# Shaping a nanobody against an HxlR-type helix-turn-helix protein

The target was a bacterial protein containing an HxlR-type helix-turn-helix domain, and the binder was a 115-residue nanobody. All structures and outcomes described here were computed, and none was measured in a laboratory.

Target sequence: MDITDSAFCPRYHRAVEVIGKRWTGAILRAMLLDVTRFADLRSVVPGLSDRMLTERLKELQDEGIVERIVHAETPVRIEYRLTEKGHELHDAVYALSRWADRWIPLEIST

Starting nanobody: EVQLVESGGGLVQTGDSLRLSCAASGSPSYFGMMAWFRQAPGKQRELVARVQYFGEINYADFAKVRFTISRDTAKQTVYLQMSSLRPEDTAVYYCAVRRNGDLYWGQGTQVTVSS

The predicted pose of the binder on its target:
Amino acid sequence: MDITDSAFCPRYHRAVEVIGKRWTGAILRAMLLDVTRFADLRSVVPGLSDRMLTERLKELQDEGIVERIVHAETPVRIEYRLTEKGHELHDAVYALSRWADRWIPLEIST
Amino acid sequence: EVQLVESGGGLVQTGDSLRLSCAASGSPSYFGMMAWFRQAPGKQRELVARVQYFGEINYADFAKVRFTISRDTAKQTVYLQMSSLRPEDTAVYYCAVRRNGDLYWGQGTQVTVSS
């Protein structure tokens, strides 16, 4: 990317549009911690619906970040795993997590 | 393919310190969890300590005071610093890592603590 010619970077913009959708960052973080099953992903991310999780996983598959693996067992076992492209996001997720730890306060109910 | 190379075991005296290392490889290398387990003769393998990718650490009760786990992301290496070693710490120490839900084990390194 030649940033010296423009302040706008199309590749950076697209990346943020993909990983910055609602719930996507939380899903990626959970997958980086080895959560691979649909039900487990839903349960560890508060407020995430089945419909939203399905949509986000499909988008991540379309981007080549996630792959869906079907194990022909009885019953069928389905896993969602990060691809090589997906795993390479670990540094970005880590950096954002550290930034959030510094600047985003933990909410406390009154 | 994930390969784990453990080192740092050996024979030491009660009260000594020892640092175990486990270098993990696999391309590309990233692991959601890295851990140390141990198995004494005639006993079941037990967790010593683990560290998650984002830094959460858990210790077994016997390890909380005397052992420290750490991770060097650049070297893809996990360490176990063991202090104030006792004869009951004698065991084979195993490295374990997890990626995409799959758990991988090292071959183990012997730690022997003499009276």
């Amino acid at each position: 990317m030649d940033i010296t010619d423009s302040a706008f970077c199309p590749r950076y913009h697209r990346a943020v549009e993909v990983i910055g959708k609602r719930w996507t960052g939380a899903i990626l973080r959970a997958m980086l911690l080895d959560v691979t099953r649909f039900a487990d992903l839903r349960s560890v991310v508060p407020g995430l619906s089945d419909r939203m999780l399905t949509e986000r996983l499909k988008e991540l598959q379309d981007e080549g970040i996630v792959e869906r693996i079907v194990h022909a067992e009885t019953p069928v076992r389905i896993e969602y795993r990060l691809t090589e492209k997906g795993h390479e996001l670990h540094d970005a997720v880590y950096a954002l997590s550290r930034w959030a730890d510094r600047w985003i306060p933990l909410e406390i109910s009154t | 393919e994930v390969q784990l190379v453990e080192s740092g075991g050996g024979l030491v005296q009660t009260g000594d310190s020892l640092r175990l290392s486990c270098a993990a490889s696999g391309s590309p290398s990233y692991f959601g969890m890295m851990a140390w387990f141990r198995q004494a003769p005639g006993k079941q393998r037990e967790l010593v300590a683990r560290v998650q990718y984002f830094g959460e650490i858990n210790y077994a009760d016997f390890a909380k005071v005397r052992f420290t786990i750490s991770r060097d992301t650049a070297k893809q290496t996990v360490y176990l610093q063991m202090s104030s070693l006792r004869p009951e710490d004698t065991a084979v120490y195993y490295c374990a890592v997890r990626r995409n839900g799959d758990l991988y084990w090292g071959q183990g390194t012997q730690v022997t603590v003499s009276s």

Residues are numbered sequentially along each chain, rather than by an antibody scheme.

The starting design met the target with all three of its binding loops, the CDRs. In CDR1, Tyr30 lay against the target's Leu32, His87 and His90. In CDR2, Tyr53 rested on the target's His90 and Tyr94, while Phe54 covered a largely hydrophobic patch on neighboring helices. In CDR3, Arg99 and Asn100 touched the target's His87, and Arg98 and Asp102 formed salt bridges with its Asp34 and Arg81, respectively.

Each trial made one substitution in the nanobody and was compared with the parent sequence, meaning the best design up to that point.

## CDR3 and CDR1 around the target's Leu32 to Asp34

Trial 1 changed Gly101 to Val, and the variant was predicted to show far weaker binding than the parent sequence. The CDR3 glycine had only grazed the target's Asp34 and Thr36, and with valine the nanobody could not be placed reliably. A branched side chain restricts a loop much more than glycine does, but such sparse contacts did not explain the result.

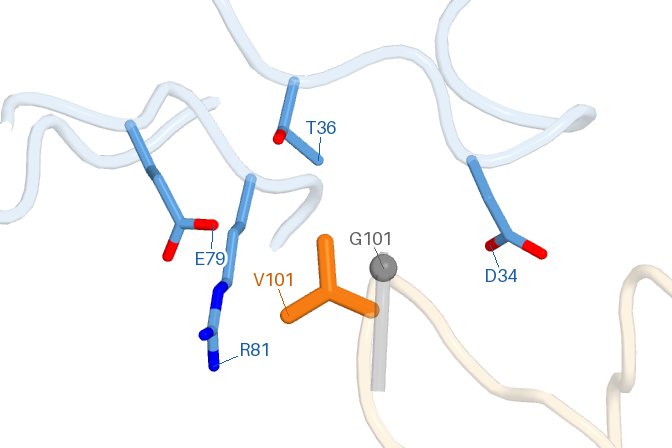
Gly101 to Val near the target's Asp34, Thr36 and Arg81, with the old side chain in gray, the new one in orange and target residues in blue. These views use one predicted model apiece and draw its polar contacts as dashes; the text follows the consensus of the predictions, so the two can differ.

In trial 2, Tyr30 to Phe, predicted affinity decreased sharply. The tyrosine had hydrogen-bonded to the backbone of the target's Leu32 and packed against Leu32, His87 and His90. Phenylalanine offered the same ring without the hydroxyl and gave no dependable pose, suggesting that the polar tip helped locate CDR1.

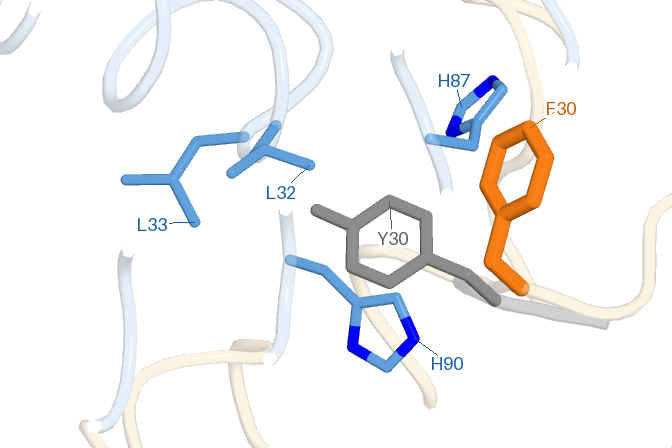
Tyr30 to Phe, overlaid on the parent's pose, beside the target's Leu32, His87 and His90.

Trial 3, Gly32 to Ala, was expected to improve binding. The CDR1 glycine had merely brushed the target's Leu32, Leu33 and Asp34, whereas alanine settled against Leu33, plausibly filling a small hydrophobic gap. Meanwhile, CDR3 loosened: Arg98 stopped packing against the target's Asp34, and Asn100 lost its contact with the target's Arg81 and its hydrogen bond to the Leu82 backbone. Ala32 was carried forward.

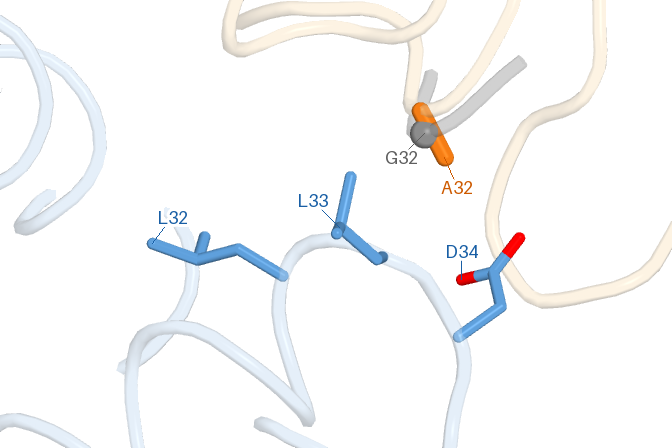
Gly32 to Ala next to the target's Leu32, Leu33 and Asp34.

## The hydrophobic patch and the edges of the site

Carrying Phe54 to Trp in trial 4, the nanobody was greatly impaired in predicted binding. Phenylalanine had nestled among the target's Arg29, Leu32, Leu33, Val93, Tyr94 and Ser97. Tryptophan left the binding position uncertain, perhaps because its double ring was too broad for that space.

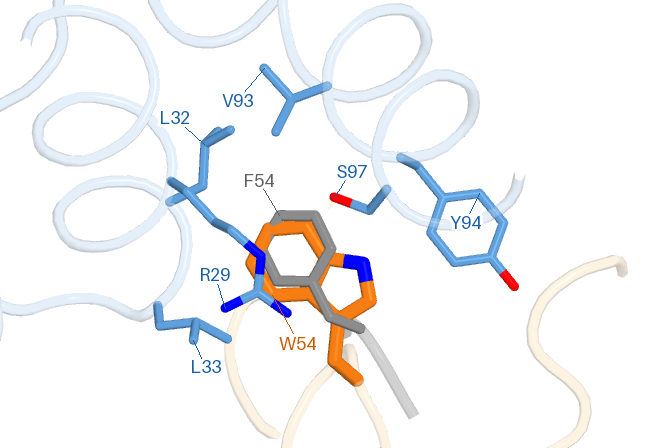
Phe54 to Trp among the target's Arg29, Leu32, Leu33, Val93, Tyr94 and Ser97.

Trial 5 changed Ser29 to Asp, giving a variant expected to bind more strongly than the parent sequence. The CDR1 serine had simply leaned on the target's His90. Aspartate kept that contact and added a hydrogen bond, a natural pairing of carboxylate and histidine that may have accounted for the gain. The nanobody's Ala32 also came to touch the target's Asp34. Asp29 joined Ala32 in the parent sequence.

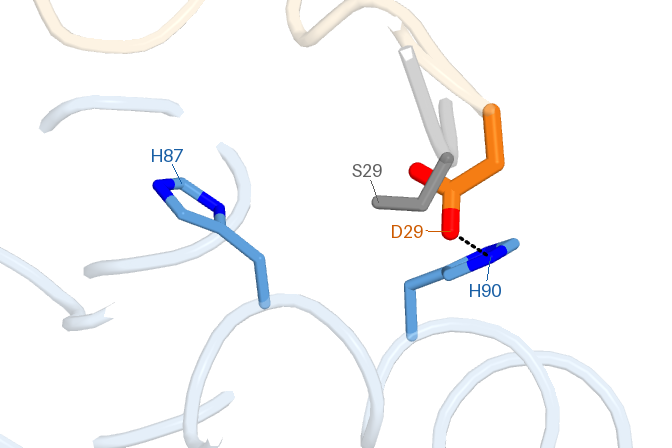
Ser29 to Asp beside the target's His87 and His90.

Trial 6 applied Gly101 to Val to this new parent, and computed affinity increased. By then the glycine backbone was hydrogen-bonded to the target's Asp34. Valine preserved that bond and added side-chain contact with Asp34, although the nanobody's Ala32 lost its contact with that residue and Asn100 lost a backbone hydrogen bond to it. Val101 was kept.

The same substitution had fared very poorly in trial 1. Ala32 and Asp29 may have positioned CDR3 so that valine could fit, though the trials did not separate their contributions. A substitution's value can depend on the rest of the sequence.

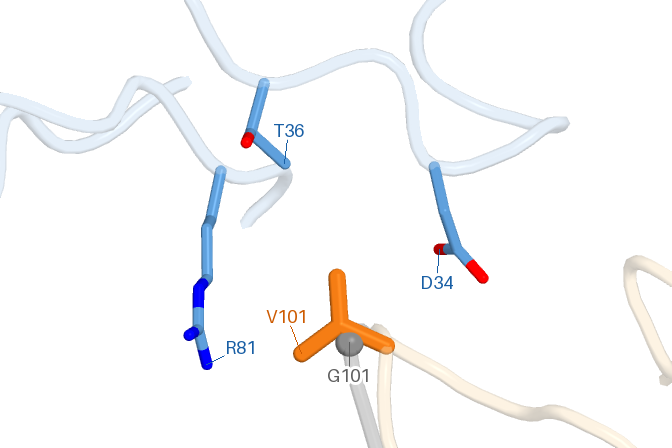
Gly101 to Val by the target's Asp34, Thr36 and Arg81.

Trial 7, Asn100 to Ser, probably impaired binding, according to the prediction. Asparagine had both hydrogen-bonded to the target's His87 and packed against it. The shorter serine retained only the bond, so the bulk of the amide seemed to matter alongside its polarity. Asn100 stayed.

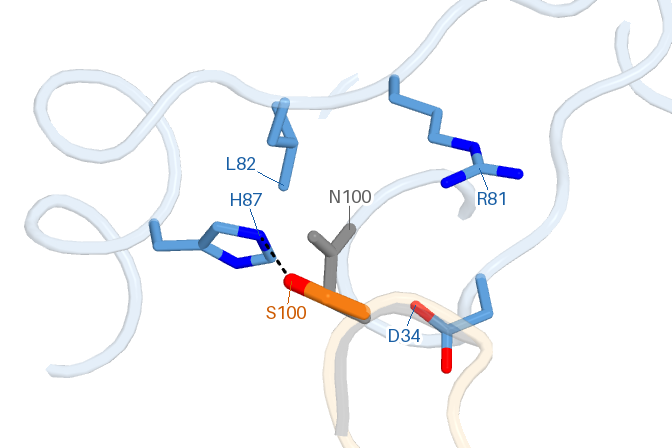
Asn100 to Ser near the target's Asp34, Arg81, Leu82 and His87.

## The hydrophobic patch and the His87 face

With Phe54 to Val in trial 8, the nanobody was much poorer in modelled binding than the parent sequence. No convincing complex emerged. Valine is hydrophobic, but it was probably too short to span the target's patch from Leu32 and Leu33 to Val93 and Tyr94, as the ring had done.

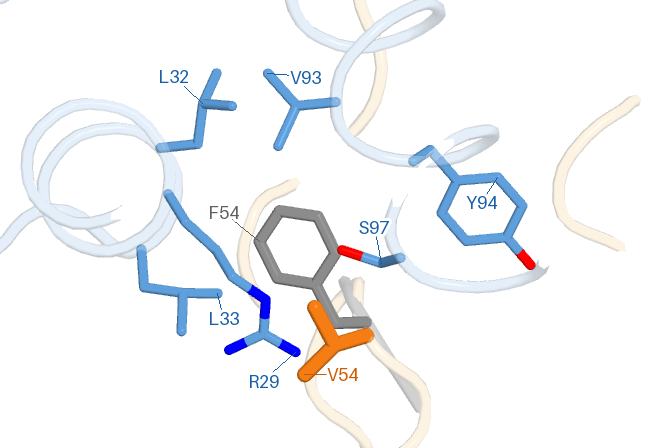
Phe54 to Val, overlaid on the parent's pose, among the target's Leu32, Leu33, Val93 and Tyr94.

Trial 9 changed Phe54 to Gly, and this variant was expected to show far weaker binding. Removing the side chain left nothing at this position to fill the patch, and the nanobody found no settled orientation. Added backbone flexibility in CDR2 may also have contributed.

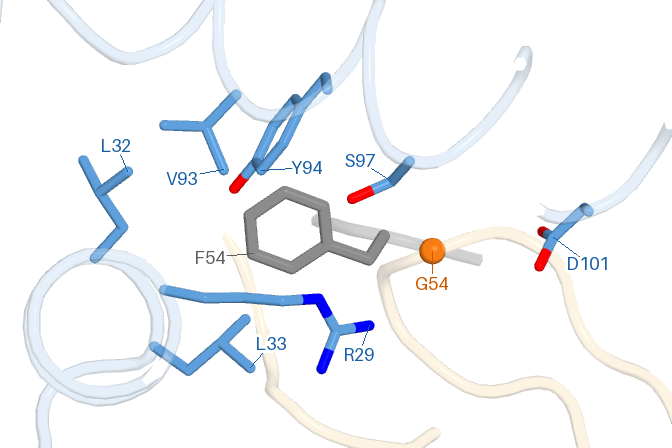
Phe54 to Gly facing the target's Arg29, Leu32, Leu33, Val93, Tyr94 and Ser97.

Following Tyr30 to Val in trial 10, predicted affinity fell steeply. In this parent, tyrosine still lay against the target's Leu32, His87 and His90, but its hydrogen bond now went to His87. Valine yielded no trustworthy pose, presumably because it supplied neither the reach of the ring nor the hydroxyl.

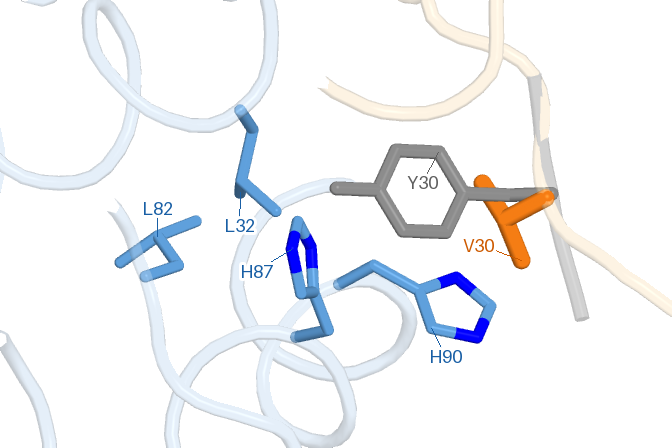
Tyr30 to Val, overlaid on the parent's pose, near the target's Leu32, His87 and His90.

Trial 11, Arg99 to Asn, was computed to impair binding severely. The CDR3 arginine had rested against the target's His87, and with asparagine the complex became ill-defined. A long side chain or a positive charge may have been needed, but that modest contact did not fully explain so large a loss.

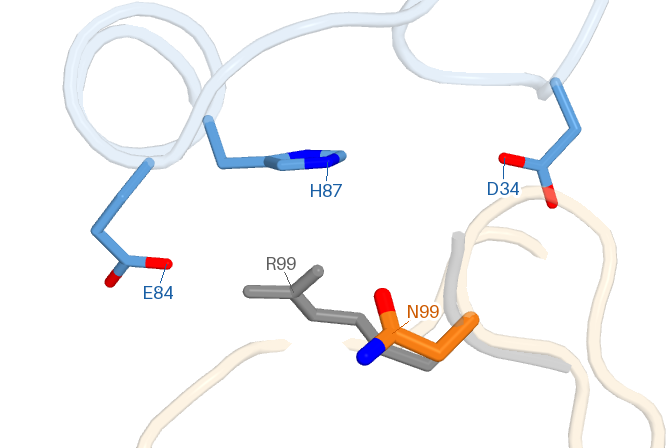
Arg99 to Asn, overlaid on the parent's pose, near the target's Asp34, Glu84 and His87.

Carrying Phe54 to Leu in trial 12, the nanobody was heavily impaired in predicted binding. It adopted a different pose, in which leucine touched the target's Val35, Asp40 and Val44 instead of the original patch. Even a sizeable hydrophobic side chain apparently could not stand in for the flat phenyl ring.

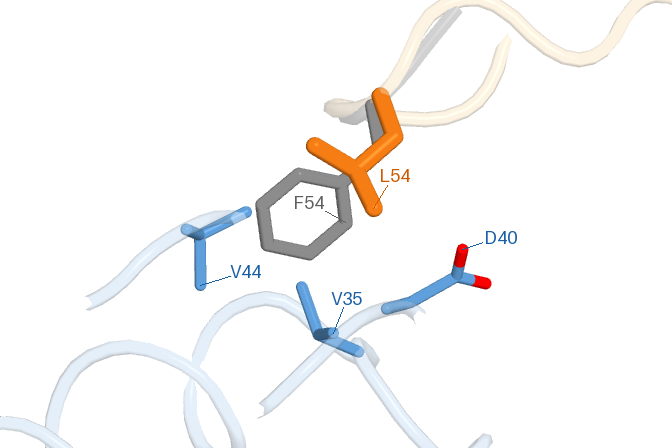
Phe54 to Leu by the target's Val35, Asp40 and Val44, with the parent overlaid on the variant's pose.

Trial 13 revisited Tyr30 to Phe, and the variant was predicted to bind far more weakly than the parent sequence. Without the hydroxyl that bonded to the target's His87, the nanobody again lacked a reliable placement. The hydroxyl thus appeared important in both backgrounds, even though its partner differed.

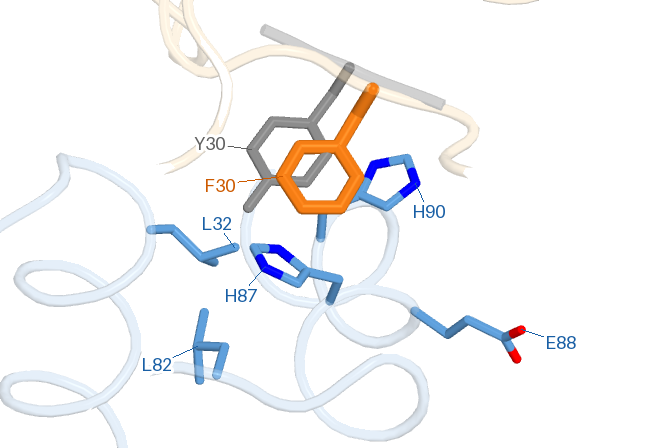
Tyr30 to Phe beside the target's Leu32, His87 and His90.

In trial 14, Phe54 to Trp was repeated, and modelled affinity dropped markedly. Phenylalanine's contacts had not changed since trial 4, and tryptophan once more gave no credible pose. With smaller, nonaromatic and larger replacements all faring poorly, the patch seemed to demand a close match in shape.

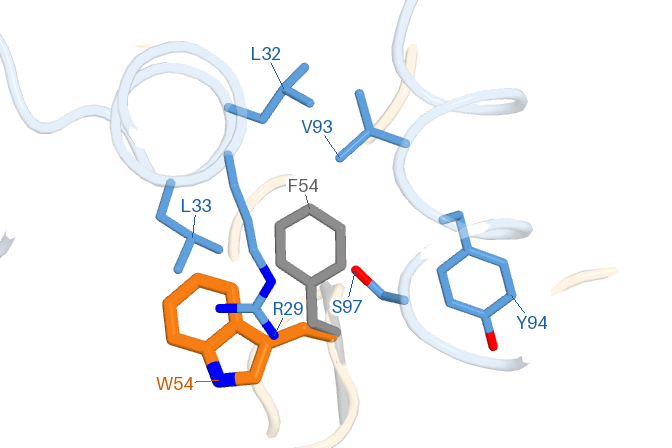
Phe54 to Trp, overlaid on the parent's pose, among the target's Leu32, Leu33, Val93 and Tyr94.

## CDR2 against the target's His90 and Tyr94

Trial 15, Tyr53 to Arg, was expected to damage binding greatly. Tyrosine had hydrogen-bonded to both the backbone and the side chain of the target's His90, while packing against His90 and Tyr94. Arginine produced no well-defined complex. It can donate hydrogen bonds, but its flexible, charged side chain was probably a poor match for these aromatic neighbors.

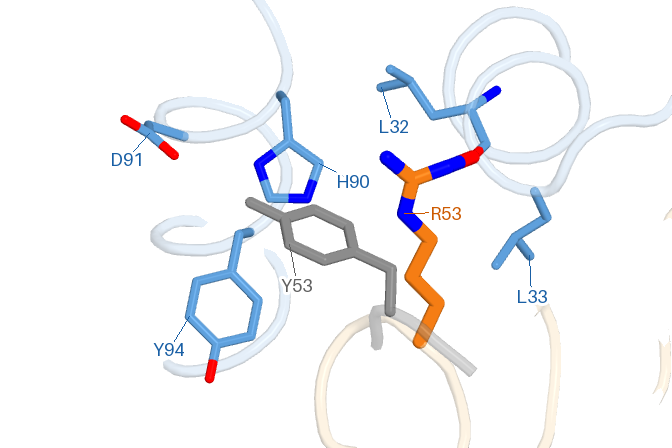
Tyr53 to Arg near the target's His90, Asp91 and Tyr94.

With Tyr53 to Leu in trial 16, the nanobody was far worse in computed binding. Leucine made no hydrogen bonds to the target's His90 and only skimmed its Leu32, Leu33 and Tyr94. The nanobody's neighboring Gln52 also lost contact with the target's Leu33. Hydrophobicity alone did not appear to be enough here.

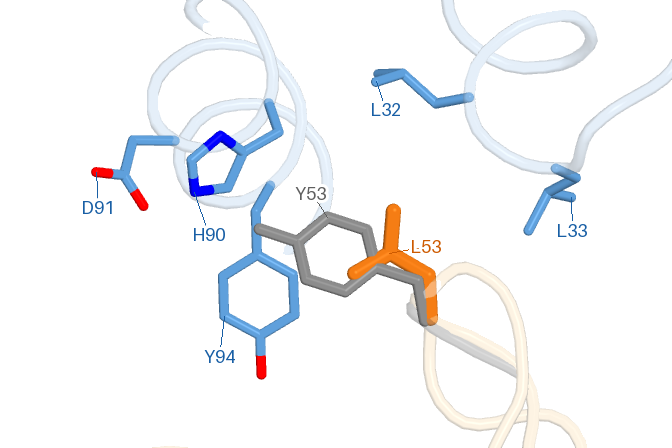
Tyr53 to Leu near the target's Leu32, Leu33, His90 and Tyr94.

Trial 17 changed Tyr53 to Trp, and the variant was predicted to show weaker binding than the parent sequence, though the loss was less severe than with arginine or leucine. Tryptophan kept the packing against the target's His90 and Tyr94 and the bond to the His90 backbone, but lacked the bond to its side chain. The backbone of the nanobody's Asp29 gained a hydrogen bond to His90, while Gln52 and Phe54 lost contact with the target's Leu33 and Ser97, respectively. The larger ring may have nudged CDR2 out of place.

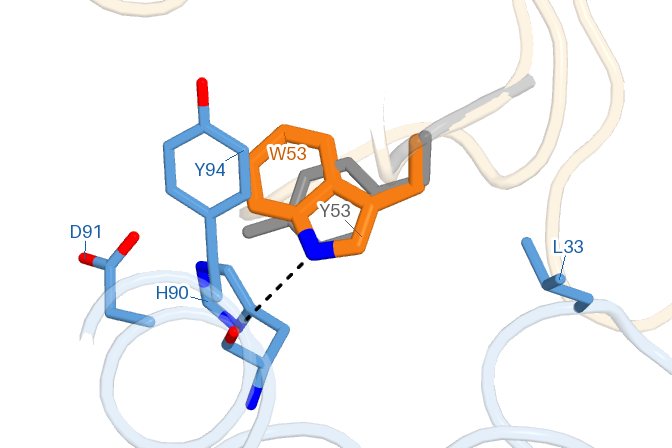
Tyr53 to Trp beside the target's Leu33, His90, Asp91 and Tyr94.

## What the target wants from a binder

The best design came from trial 6 and combined Ser29 to Asp, Gly32 to Ala and Gly101 to Val. It was predicted to bind far better than the starting design, with a confidently modelled interface.

Final nanobody: EVQLVESGGGLVQTGDSLRLSCAASGSPDYFAMMAWFRQAPGKQRELVARVQYFGEINYADFAKVRFTISRDTAKQTVYLQMSSLRPEDTAVYYCAVRRNVDLYWGQGTQVTVSS

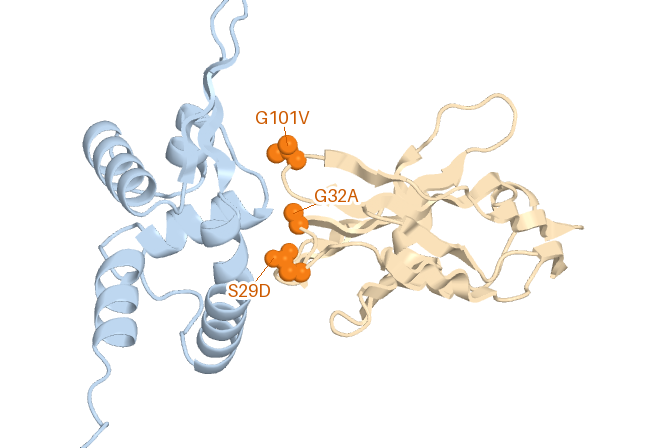
The whole final complex, with the target in pale blue, the nanobody in pale orange and side chains that differ from the start as orange spheres.

The predictions favored an interface carried by three aromatic nanobody residues. Position 54 needed phenylalanine for the patch around the target's Leu32, Leu33, Val93 and Tyr94. Positions 30 and 53 needed tyrosine, combining a ring with hydrogen bonding to the target's His87 and His90, respectively. In CDR3, Arg99 and Asn100 were preferred over shorter side chains against His87. Arg98 kept its salt bridge to the target's Asp34 but was never varied.

The predicted gains came from modest additions around this core: Ala32 against the target's Leu33, Asp29 against its His90, and Val101 against its Asp34, the last only once the other two were present. Asp29 deserved some caution, since in the final model it no longer hydrogen-bonded to His90 and lay near the like charge of the target's Glu84. Above all, the predictions argued against resizing the ring at position 54, removing the hydroxyl at position 30, or giving up the aromatic ring at position 53.